The target is a bacterial gamma carbonic anhydrase family protein.

Target sequence: MLLSHVGRSPRIEPSAYVAPTATVCGDVVIGAKCRIMHGASIVAEGGQIEIGECCIIMENAVVRSTGRHSTRIGSHCLVGPNAHLVGCVVEDEVFIATGAAIFHGARRR

Starting binder sequence: DSSGKRYKVKLTATMKFPKDFKTENASFNKMKVYEDGDDDDESTASPKIKEEDDSVTVTFTVTIVAVDLDYAEDIAEDALSLAQRYVRILGQQ

In silico complex, binder last:
């Protein structure tokens, strides 16, 4: 389901797949050949969410941005089921494990 | 990392696809295993792609390094399953 937020709407490349039960809301850019799987939630409450090409956002994953922190995900990434990404930057070719949580401003080893 | 015992779990799966497999779509060479937002550079996931006369063979290797063996095994099995799904979906688009 594609939703506008504060006058901003998702911009999704035609070759991308968004499952019927997924929610994409606000200033969200989704690159070519991406797969947004069932129950995934991509919500830009403020800022922007940008996802590169050839990414899979797996079932029930949550990707959010805030007014202070945009979220960026590179190309060729996999975001595992039930992962939770908020206001963070994920580089190209990165696999985020099932259930992982990543928040803005945090850098852990 | 912290000092102490670390376990390394390595799992491999091999898949075979028709010649029209889209190698450029289904490629990644890093894994970030984020637990509680932490980054672990020692855990990896990568494909090796071999093009043959009538097929493309993808061998996917997942390596997980963690302080708990059961955790490392569980994450590796799950990650390998997800990597196979990723390769099938994007490589056959």
């Amino acid at each position: 389901m594609l939703l506008s937020h504060v006058g901003r709407s998702p911009r999704i490349e035609p070759s991308a797949y968004v499952a019927p039960t997924a929610t994409v809301c606000g200033d969200v850019v989704i690159g070519a050949k991406c797969r947004i799987m069932h129950g995934a939630s991509i919500v830009a409450e403020g800022g922007q969410i940008e996802i590169g090409e050839c990414c899979i956002i797996m079932e029930n994953a949550v990707v959010r941005s805030t007014g202070r922190h945009s979220t960026r995900i590179g190309s060729h990434c996999l975001v595992g089921p039930n992962a939770h990404l908020v206001g963070c930057v994920v580089e190209d070719e990165v696999f985020i494990a099932t259930g992982a949580a990543i928040f803005h401003g945090a850098r852990r080893r | 990392d912290s000092s102490g015992k670390r376990y390394k779990v390595k799992l491999t799966a091999t898949m075979k696809f028709p010649k029209d497999f889209k190698t450029e779509n289904a490629s990644f060479n890093k894994m970030k295993v984020y637990e509680d937002g932490d980054d672990d550079d020692e855990s990896t996931a990568s494909p090796k792609i071999k093009e043959e006369d009538d097929s493309v063979t993808v061998t996917f290797t997942v390596t997980i390094v963690a302080v708990d063996l059961d955790y490392a095994e569980d994450i590796a099995e799950d990650a390998l399953s997800l990597a196979q799904r990723y390769v099938r979906i994007l490589g056959q688009q």

Every structure and binding outcome here is a prediction from modelling, not a measurement.

## Variant 1

Q: Does glutamate in place of the binder's Lys50 improve predicted binding over the starting design?

A: No, it's on par. Neither side chain at this third-strand position makes lasting contact with the target, which probably explains why reversing the charge matters little. Lys50 stays.

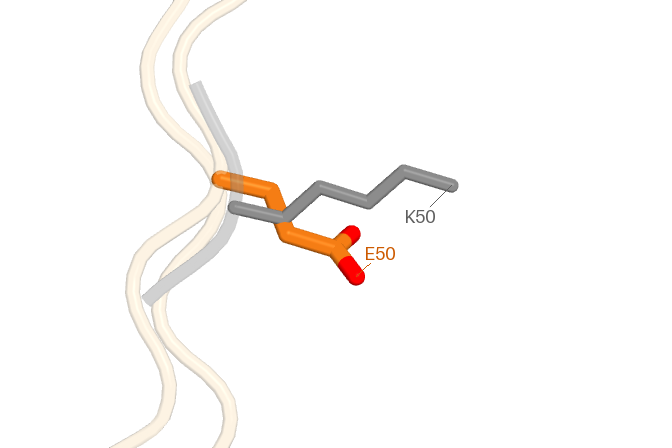
Glutamate in place of Lys50, with old side chains gray, new ones orange and target residues blue, though none is close enough to appear here. Only one of the repeated predictions is pictured each time, with dashes for its possible hydrogen bonds; the text follows the consensus of the predictions, so the two can differ.

## Variant 2

Q: How does proline in place of Asp36 affect complex formation?

A: It is predicted to favor it. The binder's loop aspartate only grazes the target's Ala101, whereas proline rests against Gly99 and Ala100. Its nonpolar ring may suit these small residues while stiffening the loop. Binder Ser27 also gains a hydrogen bond to target Glu93. This becomes the best design so far.

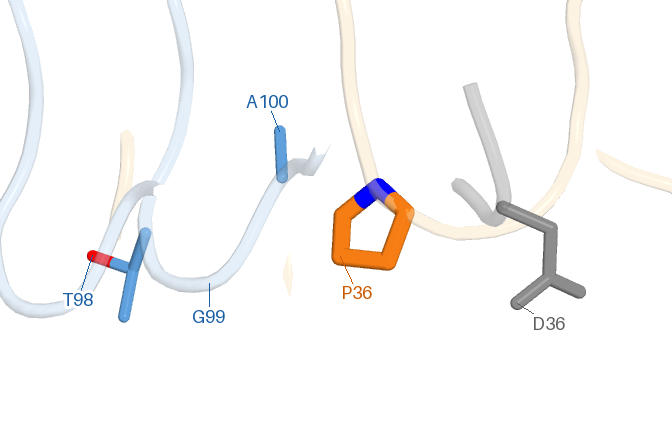
Proline in place of Asp36, the old binder overlaid on the new pose, beside target Thr98, Gly99 and Ala100.

## Variant 3

Q: With phenylalanine in place of Asn25, glutamate in place of Ile89 and phenylalanine in place of Leu90, is predicted binding better, worse or tied?

A: Far worse. On the helix, Glu89 forms a salt bridge with target Arg35, and Phe90 widens leucine's contacts. But the binder's loop loses hydrogen bonds from position 25 to target Lys33 and His76, and from Ser27 and Asn29 to target Glu93. Those losses may outweigh the gains.

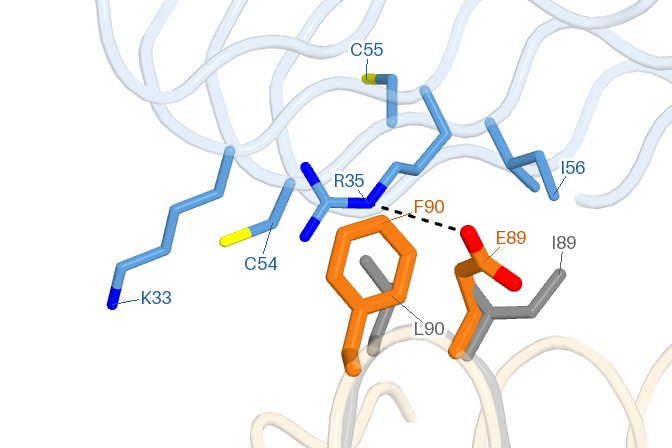
Phenylalanine in place of Leu90 and glutamate in place of Ile89, near target Arg35, Cys54 and Ile56.

## Variant 4

Q: Do methionine in place of Asp78, aspartate in place of Ala79 and histidine in place of Arg85 weaken predicted binding?

A: Yes, greatly, and the model cannot place the binder reliably. In the best design so far, these helix residues supply a hydrogen bond to target Thr98, a nonpolar contact with Phe95 and a salt bridge to Glu59, respectively. Each replacement plausibly disrupts that matched chemistry.

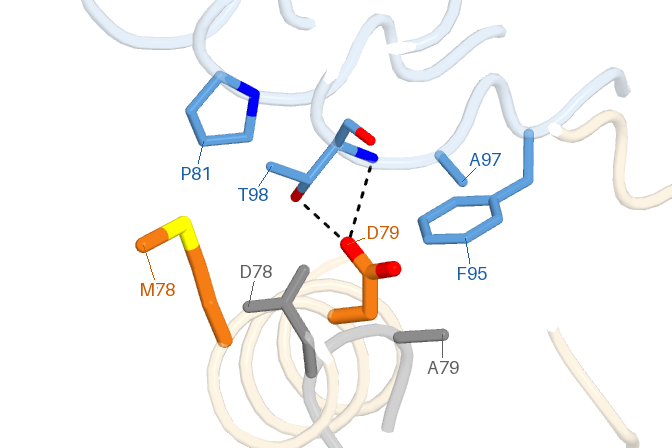
Aspartate in place of Ala79 and methionine in place of Asp78, near target Phe95 and Thr98.

## Variant 5

Q: What is the net effect of leucine in place of Asn25, tyrosine in place of Leu82 and phenylalanine in place of Ala83?

A: A large predicted loss in binding, with no trustworthy arrangement of the complex. Leucine cannot reproduce asparagine's side-chain hydrogen bonding, and the new rings may crowd the helix where Leu82 meets target Met58, Pro81 and Phe95.

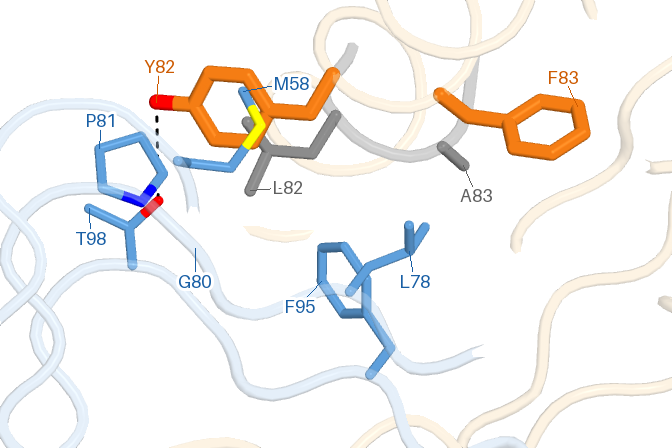
Tyrosine in place of Leu82 and phenylalanine in place of Ala83, near target Met58, Pro81 and Phe95.

## Variant 6

Q: Are tyrosine in place of Met31 and leucine in place of Glu35 an improvement?

A: Yes, predicted binding improves. On the binder's second strand, tyrosine keeps methionine's contacts with target Glu93, Val94 and Phe95 and extends to His76. Loop position 35 remains marginal, so the broad ring is the likelier contributor, though it is not tested alone. Both replacements carry forward.

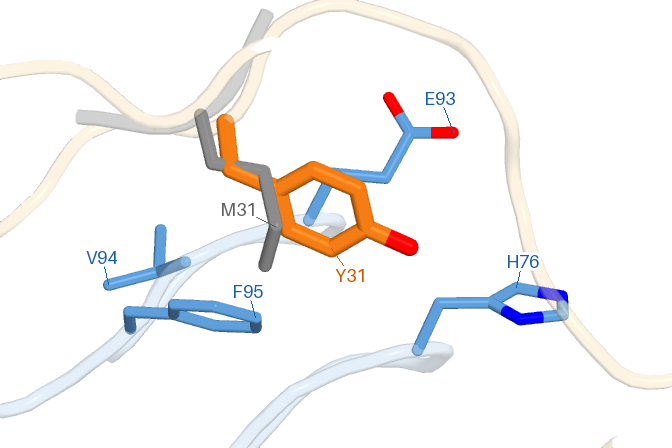
Tyrosine in place of Met31, beside target His76, Glu93, Val94 and Phe95.

## Variant 7

Q: What happens to complex formation with serine in place of Asn29 and tyrosine in place of Leu90?

A: It is predicted to be disfavored. Tyr90 adds hydrogen bonds to the target backbone at Lys33 and Cys55, but the shorter Ser29 loses the loop's bond from that position to target Glu93. Binder Tyr31 also leaves target His76. The new bonds apparently fail to compensate.

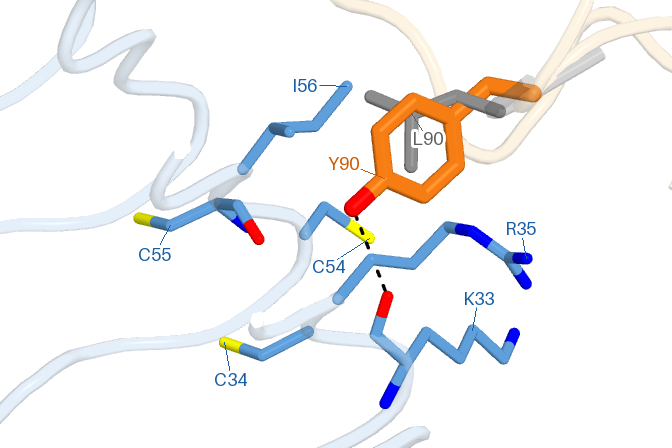
Tyrosine in place of Leu90, near target Lys33, Cys54, Cys55 and Ile56.

## Variant 8

Q: Better, worse or tied: tyrosine in place of Leu82, isoleucine in place of Tyr86 and histidine in place of Leu90?

A: Far worse, by prediction. Along the helix, position 82 loses target Leu78 and position 86 loses Phe95, which binder Phe60 and Ala83 also leave. His90 gains a hydrogen bond to the backbone of target Cys54, but the nonpolar surface seems less well covered.

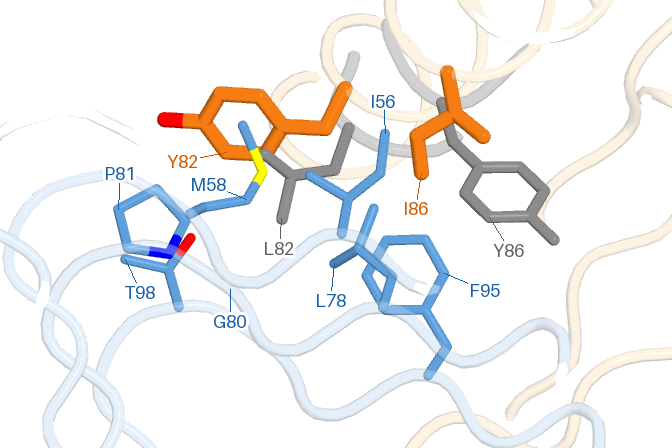
Isoleucine in place of Tyr86 and tyrosine in place of Leu82, near target Ile56, Met58, Leu78 and Phe95.

## Variant 9

Q: Is predicted binding worse with valine in place of Ala26, isoleucine in place of Tyr34 and leucine in place of Ile75?

A: No, it's better. Ile34 preserves the second strand's backbone hydrogen bonds with target Phe95 and Ala97, and its side chain reaches Ile102 and Arg108 as well as Ile96. Branched isoleucine generally suits strands. Val26 only brushes the target and Leu75 stays clear, suggesting Ile34 matters most, without proving it. All three join the best design so far.

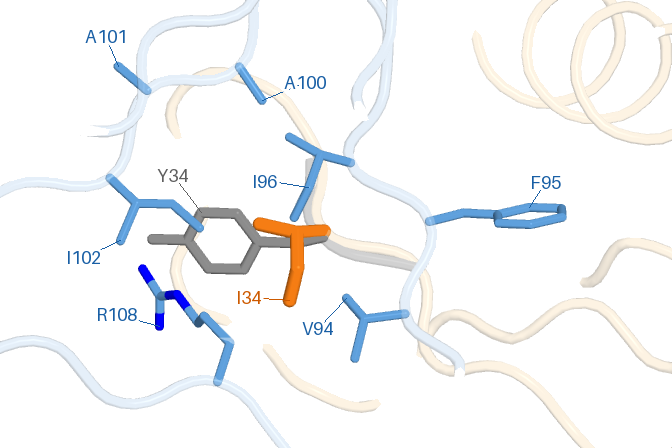
Isoleucine in place of Tyr34, beside target Ile96, Ile102 and Arg108.

## Variant 10

Q: What is the net effect of leucine in place of Tyr31 and arginine in place of Lys32?

A: A predicted loss in binding. The smaller Leu31 misses target His76, while Arg32 loses contact with target Arg109 and the backbone bond to Glu93. This end of the strand pairing appears to loosen.

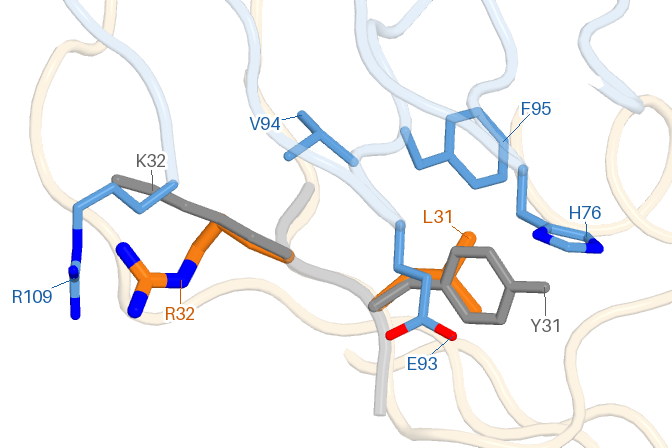
Arginine in place of Lys32 and leucine in place of Tyr31, near target His76, Glu93 and Arg109.

## Variant 11

Q: Do phenylalanine in place of Tyr31 and methionine in place of Lys32 improve predicted binding?

A: No, they are a step backward. Met32 retains lysine's contacts, and Phe31 touches more nonpolar target residues but leaves His76. Binder Ser27 loses its hydrogen bond to target Glu93. Tyrosine's hydroxyl may help organize this polar corner, although both replacements could contribute.

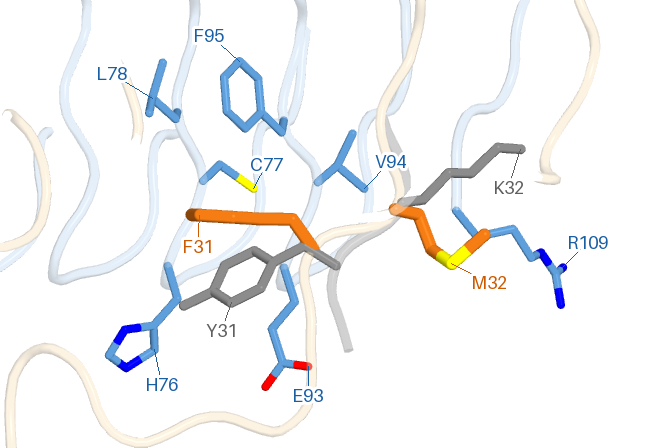
Phenylalanine in place of Tyr31 and methionine in place of Lys32, near target His76, Leu78, Glu93 and Phe95.

## Variant 12

Q: How does complex formation respond to glutamate in place of Lys32, isoleucine in place of Pro36 and tryptophan in place of Tyr86?

A: It is predicted to be less favorable. Glu32 keeps the old contacts, but Ile36 loses target Ala100. Trp86, bulkier and lacking a hydroxyl, gives up target Phe95 and the hydrogen bond to Cys54's backbone. Either the loop or the helix may fit less well.

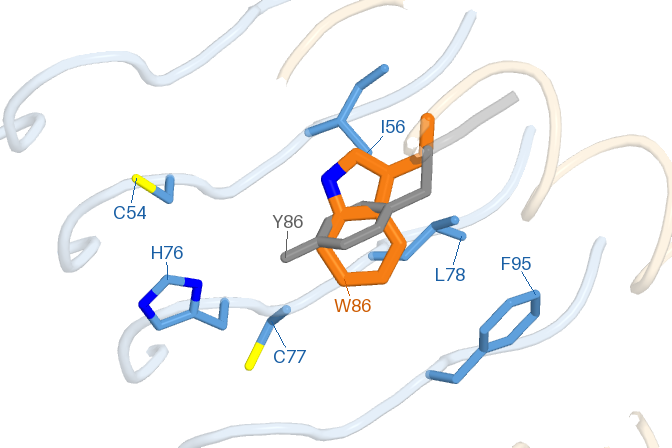
Tryptophan in place of Tyr86, near target Cys54, Ile56, Leu78 and Phe95.

## Variant 13

Q: Is tyrosine in place of Phe60 predicted to be better, worse or a tie?

A: A tie. This fourth-strand residue loses its contact with target Phe95, while binder Tyr31 gains a hydrogen bond to the backbone of target His76. The shifts may offset each other. Phe60 stays.

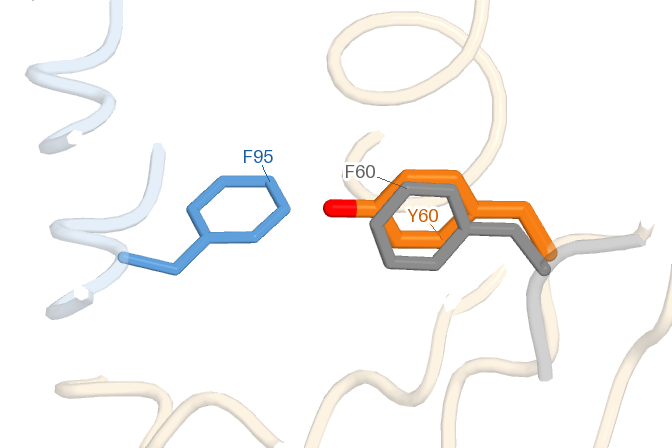
Tyrosine in place of Phe60, near target Phe95.

## Variant 14

Q: Does methionine in place of Leu82 weaken predicted binding?

A: No, the two are comparable. Methionine loses target Pro81 but still meets Met58, Leu78 and Ala97, suggesting that a flexible nonpolar side chain also serves at this helix position. Leu82 is kept.

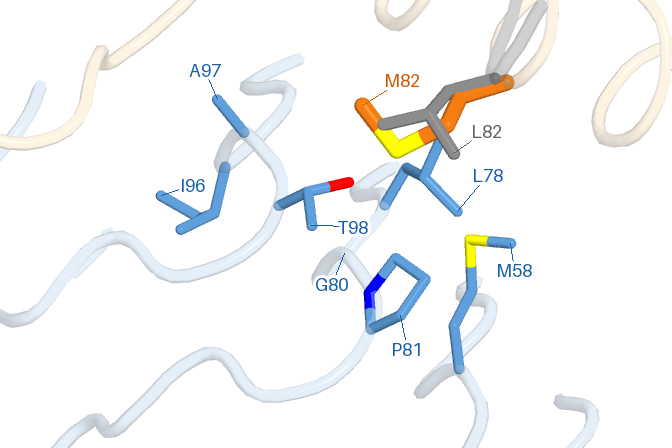
Methionine in place of Leu82, near target Met58, Leu78, Pro81 and Ala97.

## Variant 15

Q: What is the net effect of glutamate in place of Tyr31, isoleucine in place of Lys32 and phenylalanine in place of Asp78?

A: A large predicted loss in binding. Position 31 trades target His76, Glu93 and Phe95 for Arg109, position 32 loses its backbone pairing, and Phe78 cannot replace the hydrogen bond to target Thr98. Repulsion between binder Glu31 and target Glu93 might help displace the strand.

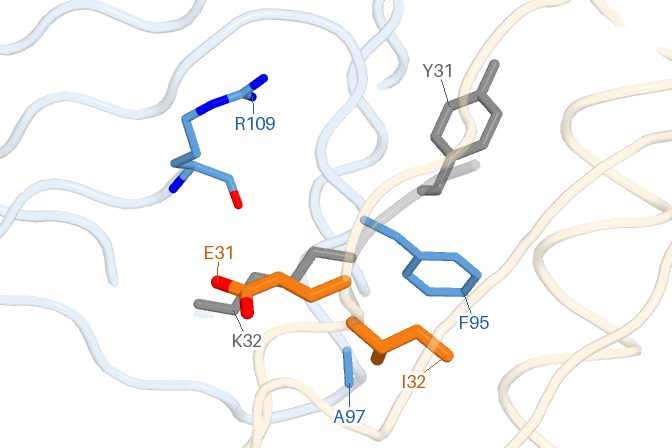
Glutamate in place of Tyr31 and isoleucine in place of Lys32, the old binder overlaid on the new pose, near target Phe95 and Arg109.

## Variant 16

Q: Is isoleucine in place of Leu35 an improvement?

A: No, predicted binding is about level. Both loop side chains only skim target Ala97 and Ala100, so their shape probably matters little. Leu35 remains.

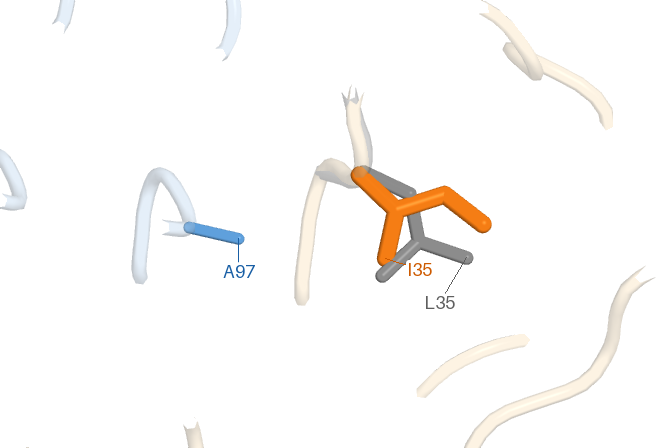
Isoleucine in place of Leu35, near target Ala97.

## What the target wants

The best design overall is variant 9, predicted to bind far better than the start, with a confidently modelled interface. It carries Val26, Tyr31, Ile34, Leu35, Pro36 and Leu75.

Final sequence: DSSGKRYKVKLTATMKFPKDFKTENVSFNKYKVILPGDDDDESTASPKIKEEDDSVTVTFTVTIVAVDLDYAEDLAEDALSLAQRYVRILGQQ

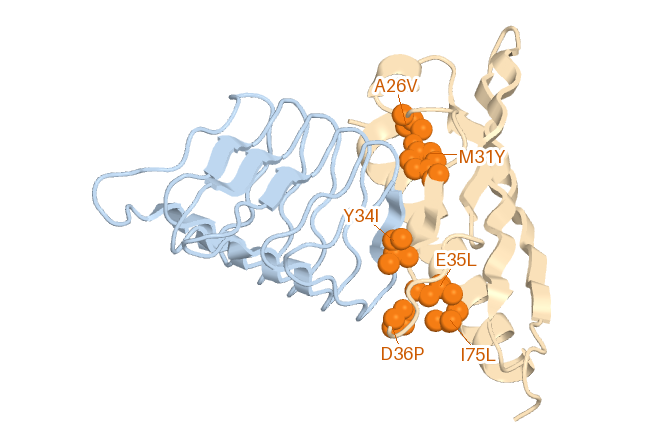
The final complex, target pale blue and binder pale orange, with changed side chains as orange spheres.

The predictions favor a binder strand whose backbone, at positions 32 and 34, pairs with target Glu93, Phe95 and Ala97. Tyrosine suits binder position 31, branched nonpolar isoleucine suits 34, and proline suits the following loop at 36.

They also favor a helix that covers the target's nonpolar patch around Ile56, Met58, Leu78 and Phe95, using leucine or methionine at 82, small Ala83, aromatic Tyr86, and aliphatic Ile89 and Leu90. Around this, the binder's polar residues find matching target partners: Asn25 with Lys33, Ser27 and Asn29 with Glu93, Asp78 with Thr98, and Arg85 with Glu59.

Combinations that remove those polar contacts, replace Tyr31 or Tyr86, or put rings at 82, 83 or 90 all fare worse in the predictions, though individual blame is uncertain. The modest gains in contact that such changes sometimes offer do not appear to repay disturbing the strand pairing or its neighboring hydrogen bonds.